# Editing an antibody against a DUF5655 protein

The target is a DUF5655 domain-containing protein from an unclassified Acutalibacter, and the binder is an antibody Fv with a heavy and a light chain. All structures and effects on binding here are computed estimates, untested by experiment.

Target: MDSSNAIDENILLFFNKRPGALPIYERLLKMLTEQAGPFEVQVKATQISFFRRRMFACVSFNRVRPGIKGDFLTVTFGLGQRLSSPRLTATEPYSGRWTHHAVITGPGGIDGELLDWLVQAVEFAEGKR

Starting design: VH: QVQLKQSDAELVKPGASVKISCKASGYDFSRYIIHWVKQKPEQGLDWIGYIVLLFRLIKYNEKFKDKVTLTADKSSSTASMHLNSLTSEDSAVYFCKRRHRGTEYWGQGTTLTVSS VL: DILMTQSHKFMSTSVGDRVSITCKASQDIGNFLAWYQQKPGRSPKVLIYSANKRNTGVPDRFTGSGSGTDFTLTISNVQSEDLTDYFCQQDFDDPLTFGVGTKLELK

A model of the two together, with the target as the first chain:
Amino acid sequence: MDSSNAIDENILLFFNKRPGALPIYERLLKMLTEQAGPFEVQVKATQISFFRRRMFACVSFNRVRPGIKGDFLTVTFGLGQRLSSPRLTATEPYSGRWTHHAVITGPGGIDGELLDWLVQAVEFAEGKR
Amino acid sequence: QVQLKQSDAELVKPGASVKISCKASGYDFSRYIIHWVKQKPEQGLDWIGYIVLLFRLIKYNEKFKDKVTLTADKSSSTASMHLNSLTSEDSAVYFCKRRHRGTEYWGQGTTLTVSS
Amino acid sequence: DILMTQSHKFMSTSVGDRVSITCKASQDIGNFLAWYQQKPGRSPKVLIYSANKRNTGVPDRFTGSGSGTDFTLTISNVQSEDLTDYFCQQDFDDPLTFGVGTKLELK
């Protein structure tokens, strides 16, 4: 019988030096589960990867632009085309695959726009068989 | 078919504790969010908190954190809300609900009456 | 906490009319707003989510609009079964909060 009142130890260790980013992560999990359905997470040394059948996104403390101050979480996701937004830094590691990074500095940054992008990332990852 | 069935109405005395249960069927209970809501007549609705068993994530509305404990049991597909130190202010109808993309499934409600 | 204000606790209307129920958030909540209907003795039912998206099975006469702080539920061609309670709820930030409701009554 499982009664979940505690955060996974690996998650706590991942956020140990940046505890102010944990509320951002928790809102992301909640909102994305509600918008896209359940997914699995894998905690790695420098990122937490989000999976359905394939990885569709990850979060990290990667500083993808200069001047980031305070608590933050970088959300990374892939699409088949480039999105144009001041919130995103994008690269094309392979033709037709665009990696996007969004720096989120508070739970309010987990908004409808970001969630729509992540739903697209789930669909893209599932479609690429 | 997704269905949430709540435990029967309770009549209890002040100072007691109670458990209100919410049994899920028709889906993988452990992978979805369960919210709890309190409704008093003419006072509207208060969000109590939610539990996500898959992520071991529990969140409480601060006004309920010392009153309520949320638990979930995967083997019985049951989410439970434990209320302690009951007073007349806890008399209300309590709902569990599951939400996915805007589709919501609500339990039928459990009426709690706290009376001397 | 984000305060959700429904300015009219009661509204009178007639079958066949068009009525608009308003909800105002105390801060910008984007489109993280839902509209619920609740009949006496029943569980709430979501009509609109994400401010303007109709839930499956909800009649076309129910329309949600607005974003940011000002939101409206419009019922066109009011039916007798629509004469009940409606409330809004924000899902922008914890704690999730509800409006106190608007009761739609027969004039």

Residues are numbered sequentially along each chain. Antibody residues are marked heavy or light, and the rest belong to the target.

The starting design sits along the target helix that carries E26, R27, K30 and E34. Heavy CDR-H1 covers the end of that helix and P38 in the following loop, while CDR-H2 reaches toward F39, V41 and the target's N-terminus. CDR-H3 meets E34 and Q35. The light chain contacts R27, K30, M31 and a patch around L115. Each variant is compared with the reference, meaning the best design so far, which is initially the starting design.

1. Heavy Y50A changes a CDR-H2 tyrosine that lies against K30. What it produces is far weaker predicted binding, and the model finds no reliable placement for the antibody. An aromatic ring offers a broad surface to a lysine's long side chain, and alanine's methyl group probably cannot replace it.

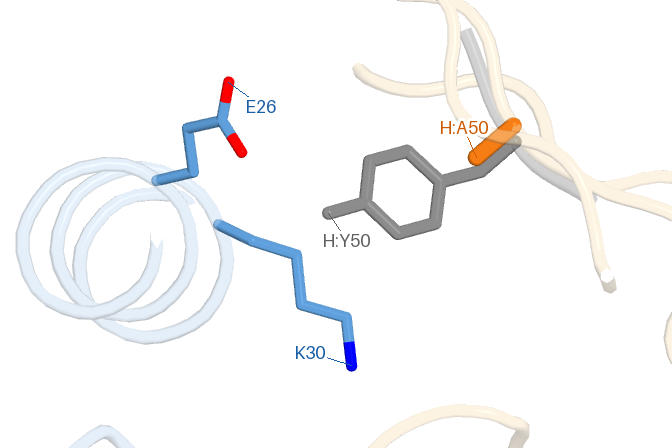
Heavy Y50A is overlaid on the reference pose near E26 and K30, with the old side chain gray, the new one orange and target residues blue. Dashes in these pictures mark polar contacts in a single prediction; only those that persist from model to model count as bonds in the text.

2. Heavy L53T/I58M edits two CDR-H2 positions: the leucine has no consistent target contact, and the isoleucine touches N5. The variant loses a great deal of predicted affinity, and its docking becomes uncertain. Either edit might disturb the loop's shape, but their effects cannot be separated.

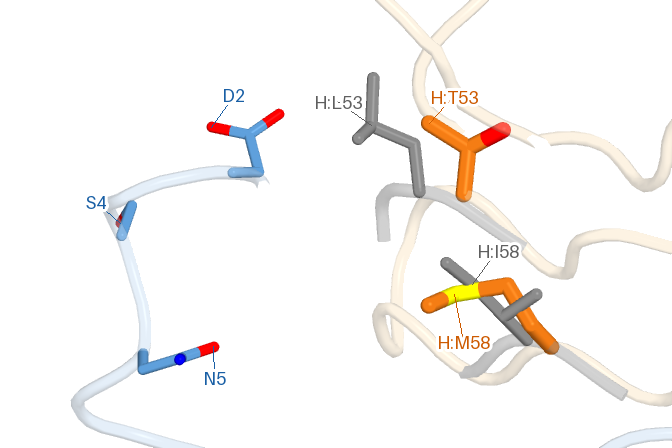
Heavy L53T/I58M is shown with target D2, S4 and N5.

3. Heavy Y50Q puts glutamine in place of the tyrosine beside K30. Of the two designs, the reference is predicted to be by far the better binder, and the variant has no dependable pose. Since both a small side chain and a longer polar one fall short, the ring itself seems to matter.

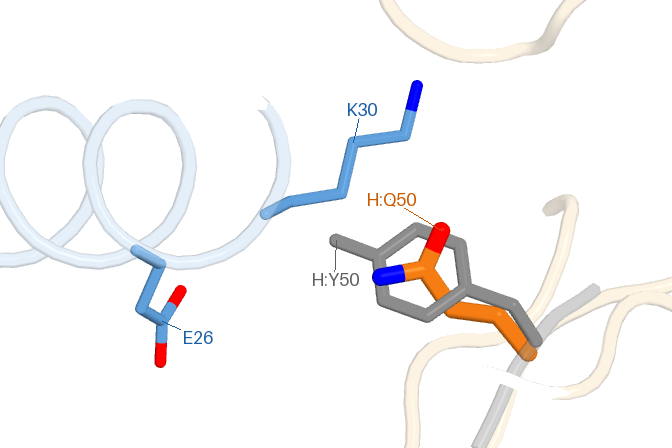
Heavy Y50Q is overlaid on the reference pose beside E26 and K30.

4. Heavy F55S/light F32V replaces two phenylalanines. The heavy one, in CDR-H2, nestles against L29, F39 and V41, while the light one, in CDR-L1, covers M31, D111, G112 and L115. Judged against the reference, the modeled hold is much looser, with no convincing bound arrangement. Smaller side chains probably leave these largely hydrophobic patches poorly covered, though either edit could account for the loss.

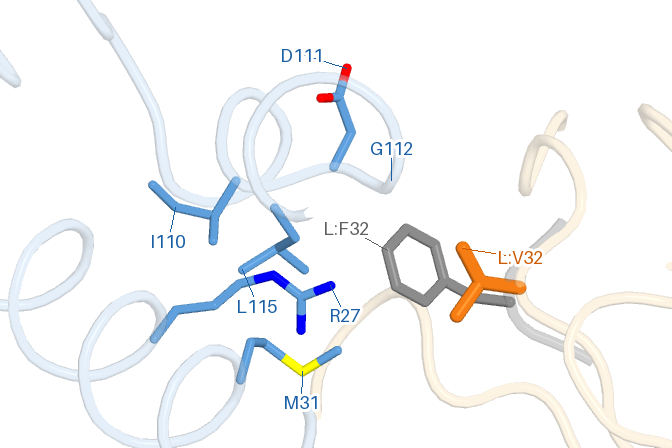
Light F32V is overlaid on the reference pose among R27, M31, I110, D111, G112 and L115.

5. Heavy I33K/R101M alters CDR-H1 and CDR-H3. The isoleucine rests on K30, T33 and E34. The arginine touches Q35 and hydrogen-bonds to its backbone, while its own backbone bonds to that of E34. The result is much weaker computed binding and no trustworthy pose. A lysine crowded against K30 could be costly, although this pair does not isolate it.

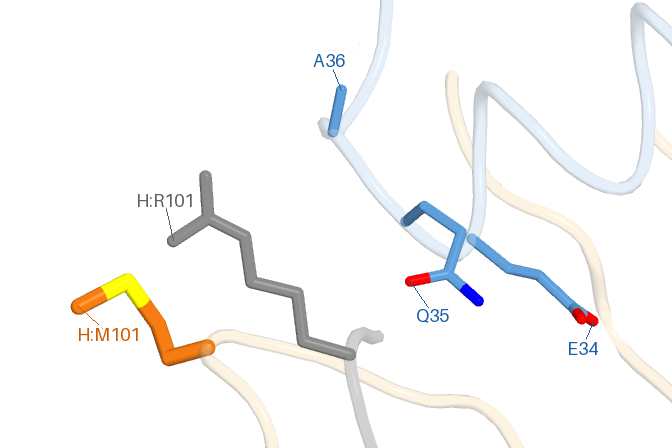
Heavy R101M is overlaid on the reference pose near E34, Q35 and A36.

6. Light D93N neutralizes a CDR-L3 aspartate that only grazes R27. The variant essentially keeps its predicted affinity and is not carried forward. The asparagine makes no lasting target contact, suggesting that the charge at this peripheral position contributes little.

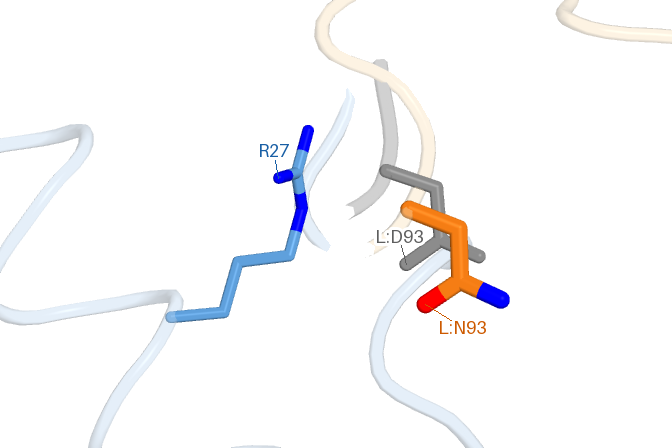
Light D93N is shown beside target R27.

7. Heavy R101V changes only the arginine that meets E34 and Q35. Neither design is clearly the better binder in the model, so the reference stays. Valine retains the backbone bond to E34 and still touches Q35. The hydrogen bond to Q35 disappears, as do light D91's bond to R27 and its contact with M31. The backbone pairing, which needs no arginine, may be what counts here.

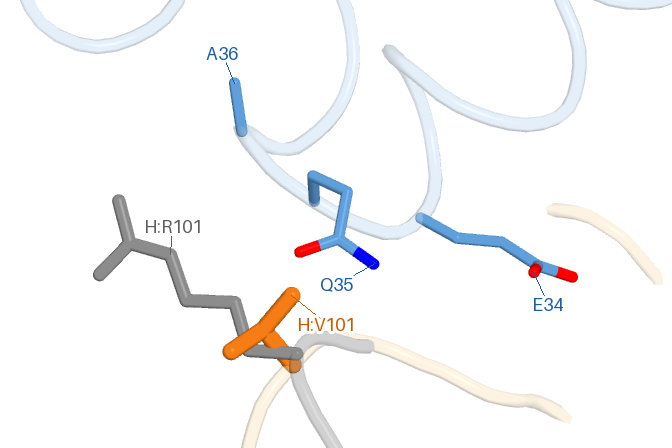
Heavy R101V is shown with E34, Q35 and A36.

8. Heavy I33V trims one carbon from the side chain resting on K30, T33 and E34. Its predicted hold is firmer, and it becomes the reference. Valine touches the same three residues, so the contacts alone do not explain the gain. A compact, uncharged side chain may simply fit the helix more comfortably.

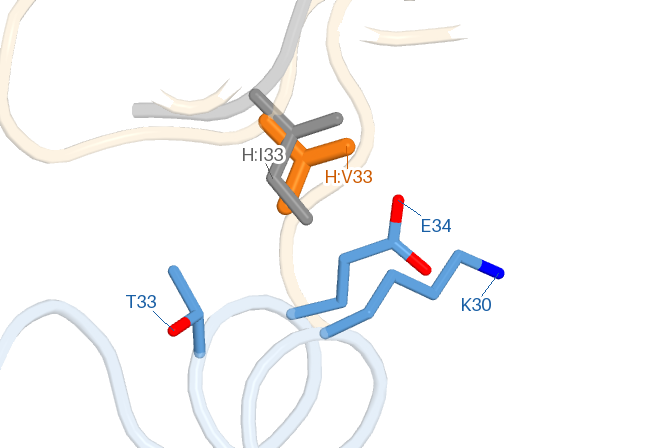
Heavy I33V is shown against K30, T33 and E34.

9. Heavy V52L/L54Q edits a CDR-H2 valine with no regular target contact and a leucine that just brushes F39. The pair yields tighter predicted binding and joins heavy I33V in the reference. Heavy L52 now reaches T33, and heavy Q54 hydrogen-bonds to the backbone of F39, although light D91 loses its R27 bond and M31 contact. Extra packing and a polar partner for the backbone could both help, and neither edit can claim the gain alone.

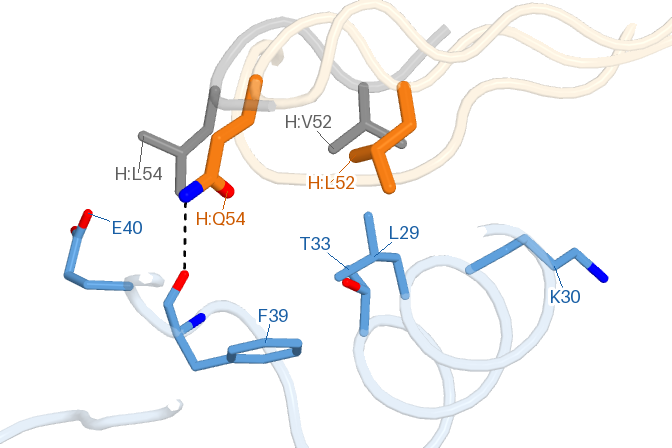
Heavy V52L/L54Q is shown with L29, K30, T33, F39 and E40.

10. Heavy H100Q replaces a CDR-H3 histidine that, in the current reference, lies against G37. Predicted affinity drops sharply. Glutamine finds no stable contact, and the antibody shifts, separating heavy V33 from K30 and heavy L52 from T33 and breaking heavy R56's hydrogen bond to S4. Glycine lets a flat ring approach the backbone closely, so histidine may help seat the whole antibody.

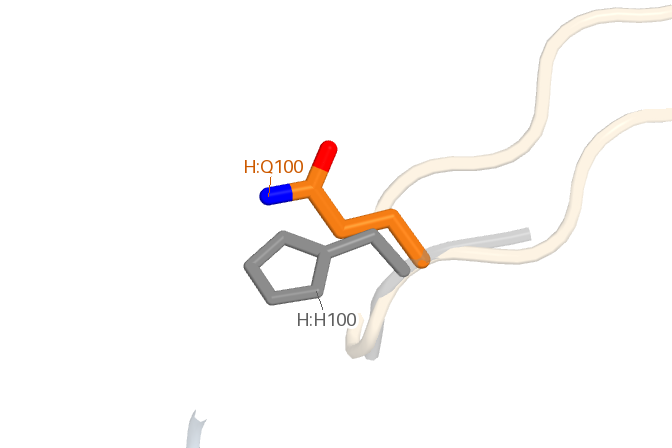
Heavy H100Q is shown with the earlier binder overlaid on the variant's pose.

11. Light F92M changes a CDR-L3 residue whose backbone hydrogen-bonds to R27. The model favors neither design, and the reference stands. Methionine only skims R27 and G108, while neighboring light D91 regains its backbone bond to R27. One bond may be compensating for the other.

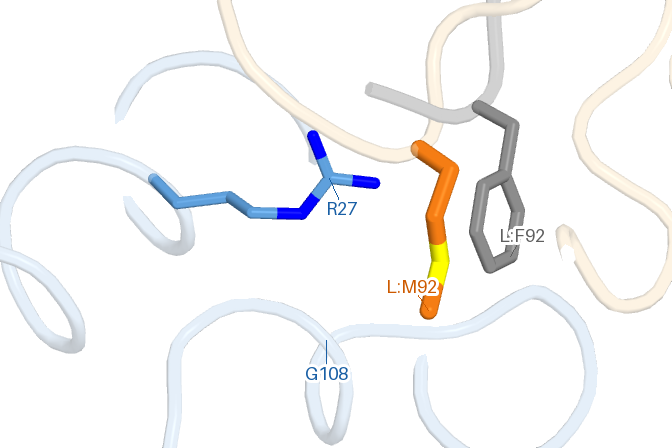
Light F92M is shown near R27 and G108.

12. Light F92Y adds a hydroxyl to that same phenylalanine beside R27. The computed hold is neither firmer nor looser, and the edit is set aside. The backbone bond to R27 persists. With three side chains performing alike, this position seems to work mainly through the loop's backbone.

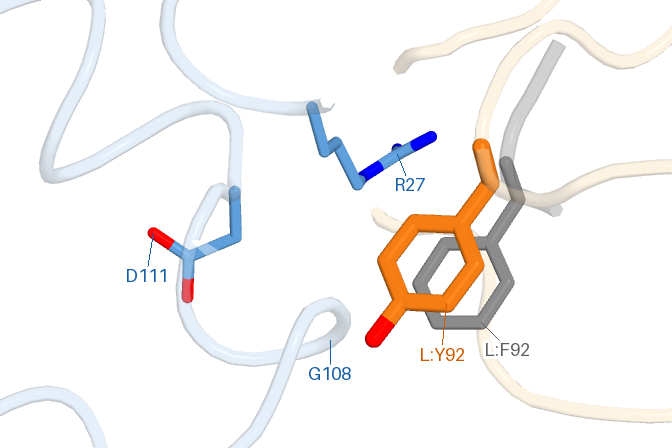
Light F92Y is shown with R27, G108 and D111.

13. Heavy H100Q/light A51I combines replacement of the histidine on G37 with an edit to a CDR-L2 alanine that has no steady target contact. It produces far weaker predicted binding, and the model cannot settle on a pose. Heavy H100Q is damaging enough alone to explain this, so little can be concluded about the isoleucine.

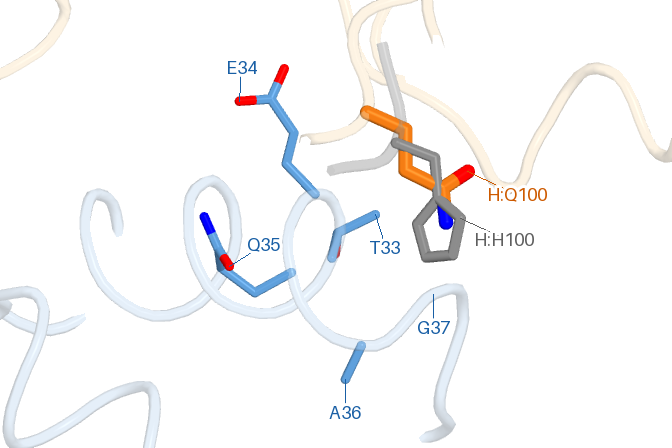
Heavy H100Q is overlaid on the reference pose near T33, E34, Q35, A36 and G37.

14. Heavy H100Q/light G30N pairs the same edit beside G37 with one at a CDR-L1 glycine that makes no persistent contact. The variant loses much of its predicted affinity. Neither new residue engages the target steadily, and the antibody shifts, giving up the same K30, T33 and S4 contacts as with heavy H100Q alone. The missing histidine is again the likely cause.

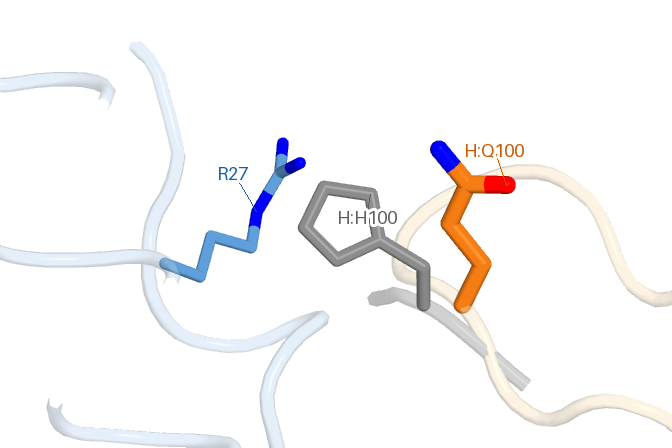
Heavy H100Q is shown with the earlier binder overlaid on the variant's pose and target R27 drawn.

15. Heavy Q54H replaces the glutamine that bonds to the backbone of F39. Neither design comes out ahead in predicted binding, so glutamine stays. Histidine hydrogen-bonds to E40 instead, and light D91 recovers its R27 bond, while heavy R56 loses touch with S4. These exchanges appear to balance.

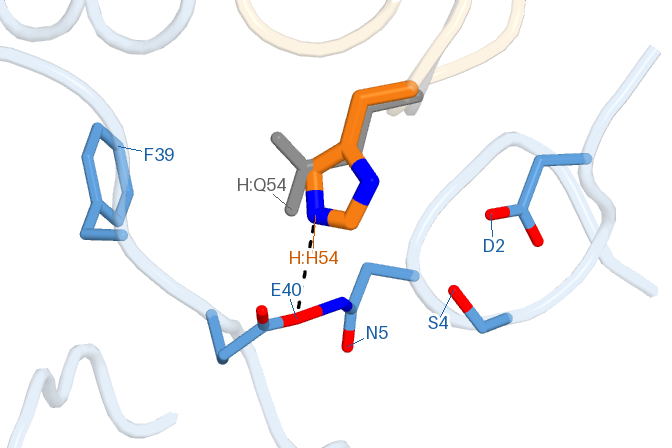
Heavy Q54H is shown with D2, S4, N5, F39 and E40.

The best design overall carries heavy I33V/V52L/L54Q. It is predicted to bind far better than the starting design, with a confidently modeled interface. Besides the new T33 and F39 contacts, it has salt bridges from heavy R31 to E40 and from heavy R56 to D8.

Final design: VH: QVQLKQSDAELVKPGASVKISCKASGYDFSRYVIHWVKQKPEQGLDWIGYILLQFRLIKYNEKFKDKVTLTADKSSSTASMHLNSLTSEDSAVYFCKRRHRGTEYWGQGTTLTVSS VL: DILMTQSHKFMSTSVGDRVSITCKASQDIGNFLAWYQQKPGRSPKVLIYSANKRNTGVPDRFTGSGSGTDFTLTISNVQSEDLTDYFCQQDFDDPLTFGVGTKLELK

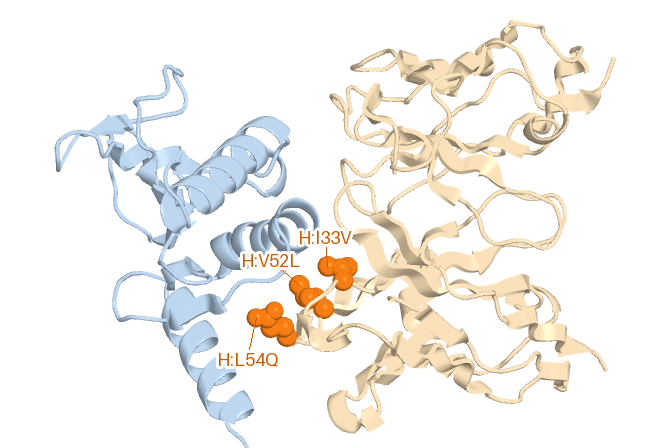
The final complex is shown with the target pale blue, the binder pale orange and the changed side chains as orange spheres.

For this target, the predictions favor close packing along the central helix and the loop after it. That means tyrosine at heavy 50 against K30, compact valine at heavy 33 over K30, T33 and E34, and histidine at heavy 100 on G37. They also favor leucine at heavy 52 together with a hydrogen-bonding glutamine or histidine at heavy 54. The phenylalanines at heavy 55 and light 32 cover the flanking hydrophobic patches and are worth keeping, though they were only tested together.

Heavy H35's hydrogen bond to E34 and the salt bridges from heavy K59 to E26 and light D91 to K30 appear in both the starting and final models, but their importance is untested. Heavy 101 and light 92 and 93 tolerate the single edits tried. The predictions argue most clearly against removing the ring at heavy 50 or putting glutamine at heavy 100. On evidence from paired edits only, they also discourage shrinking both phenylalanines, heavy L53T/I58M and heavy I33K/R101M.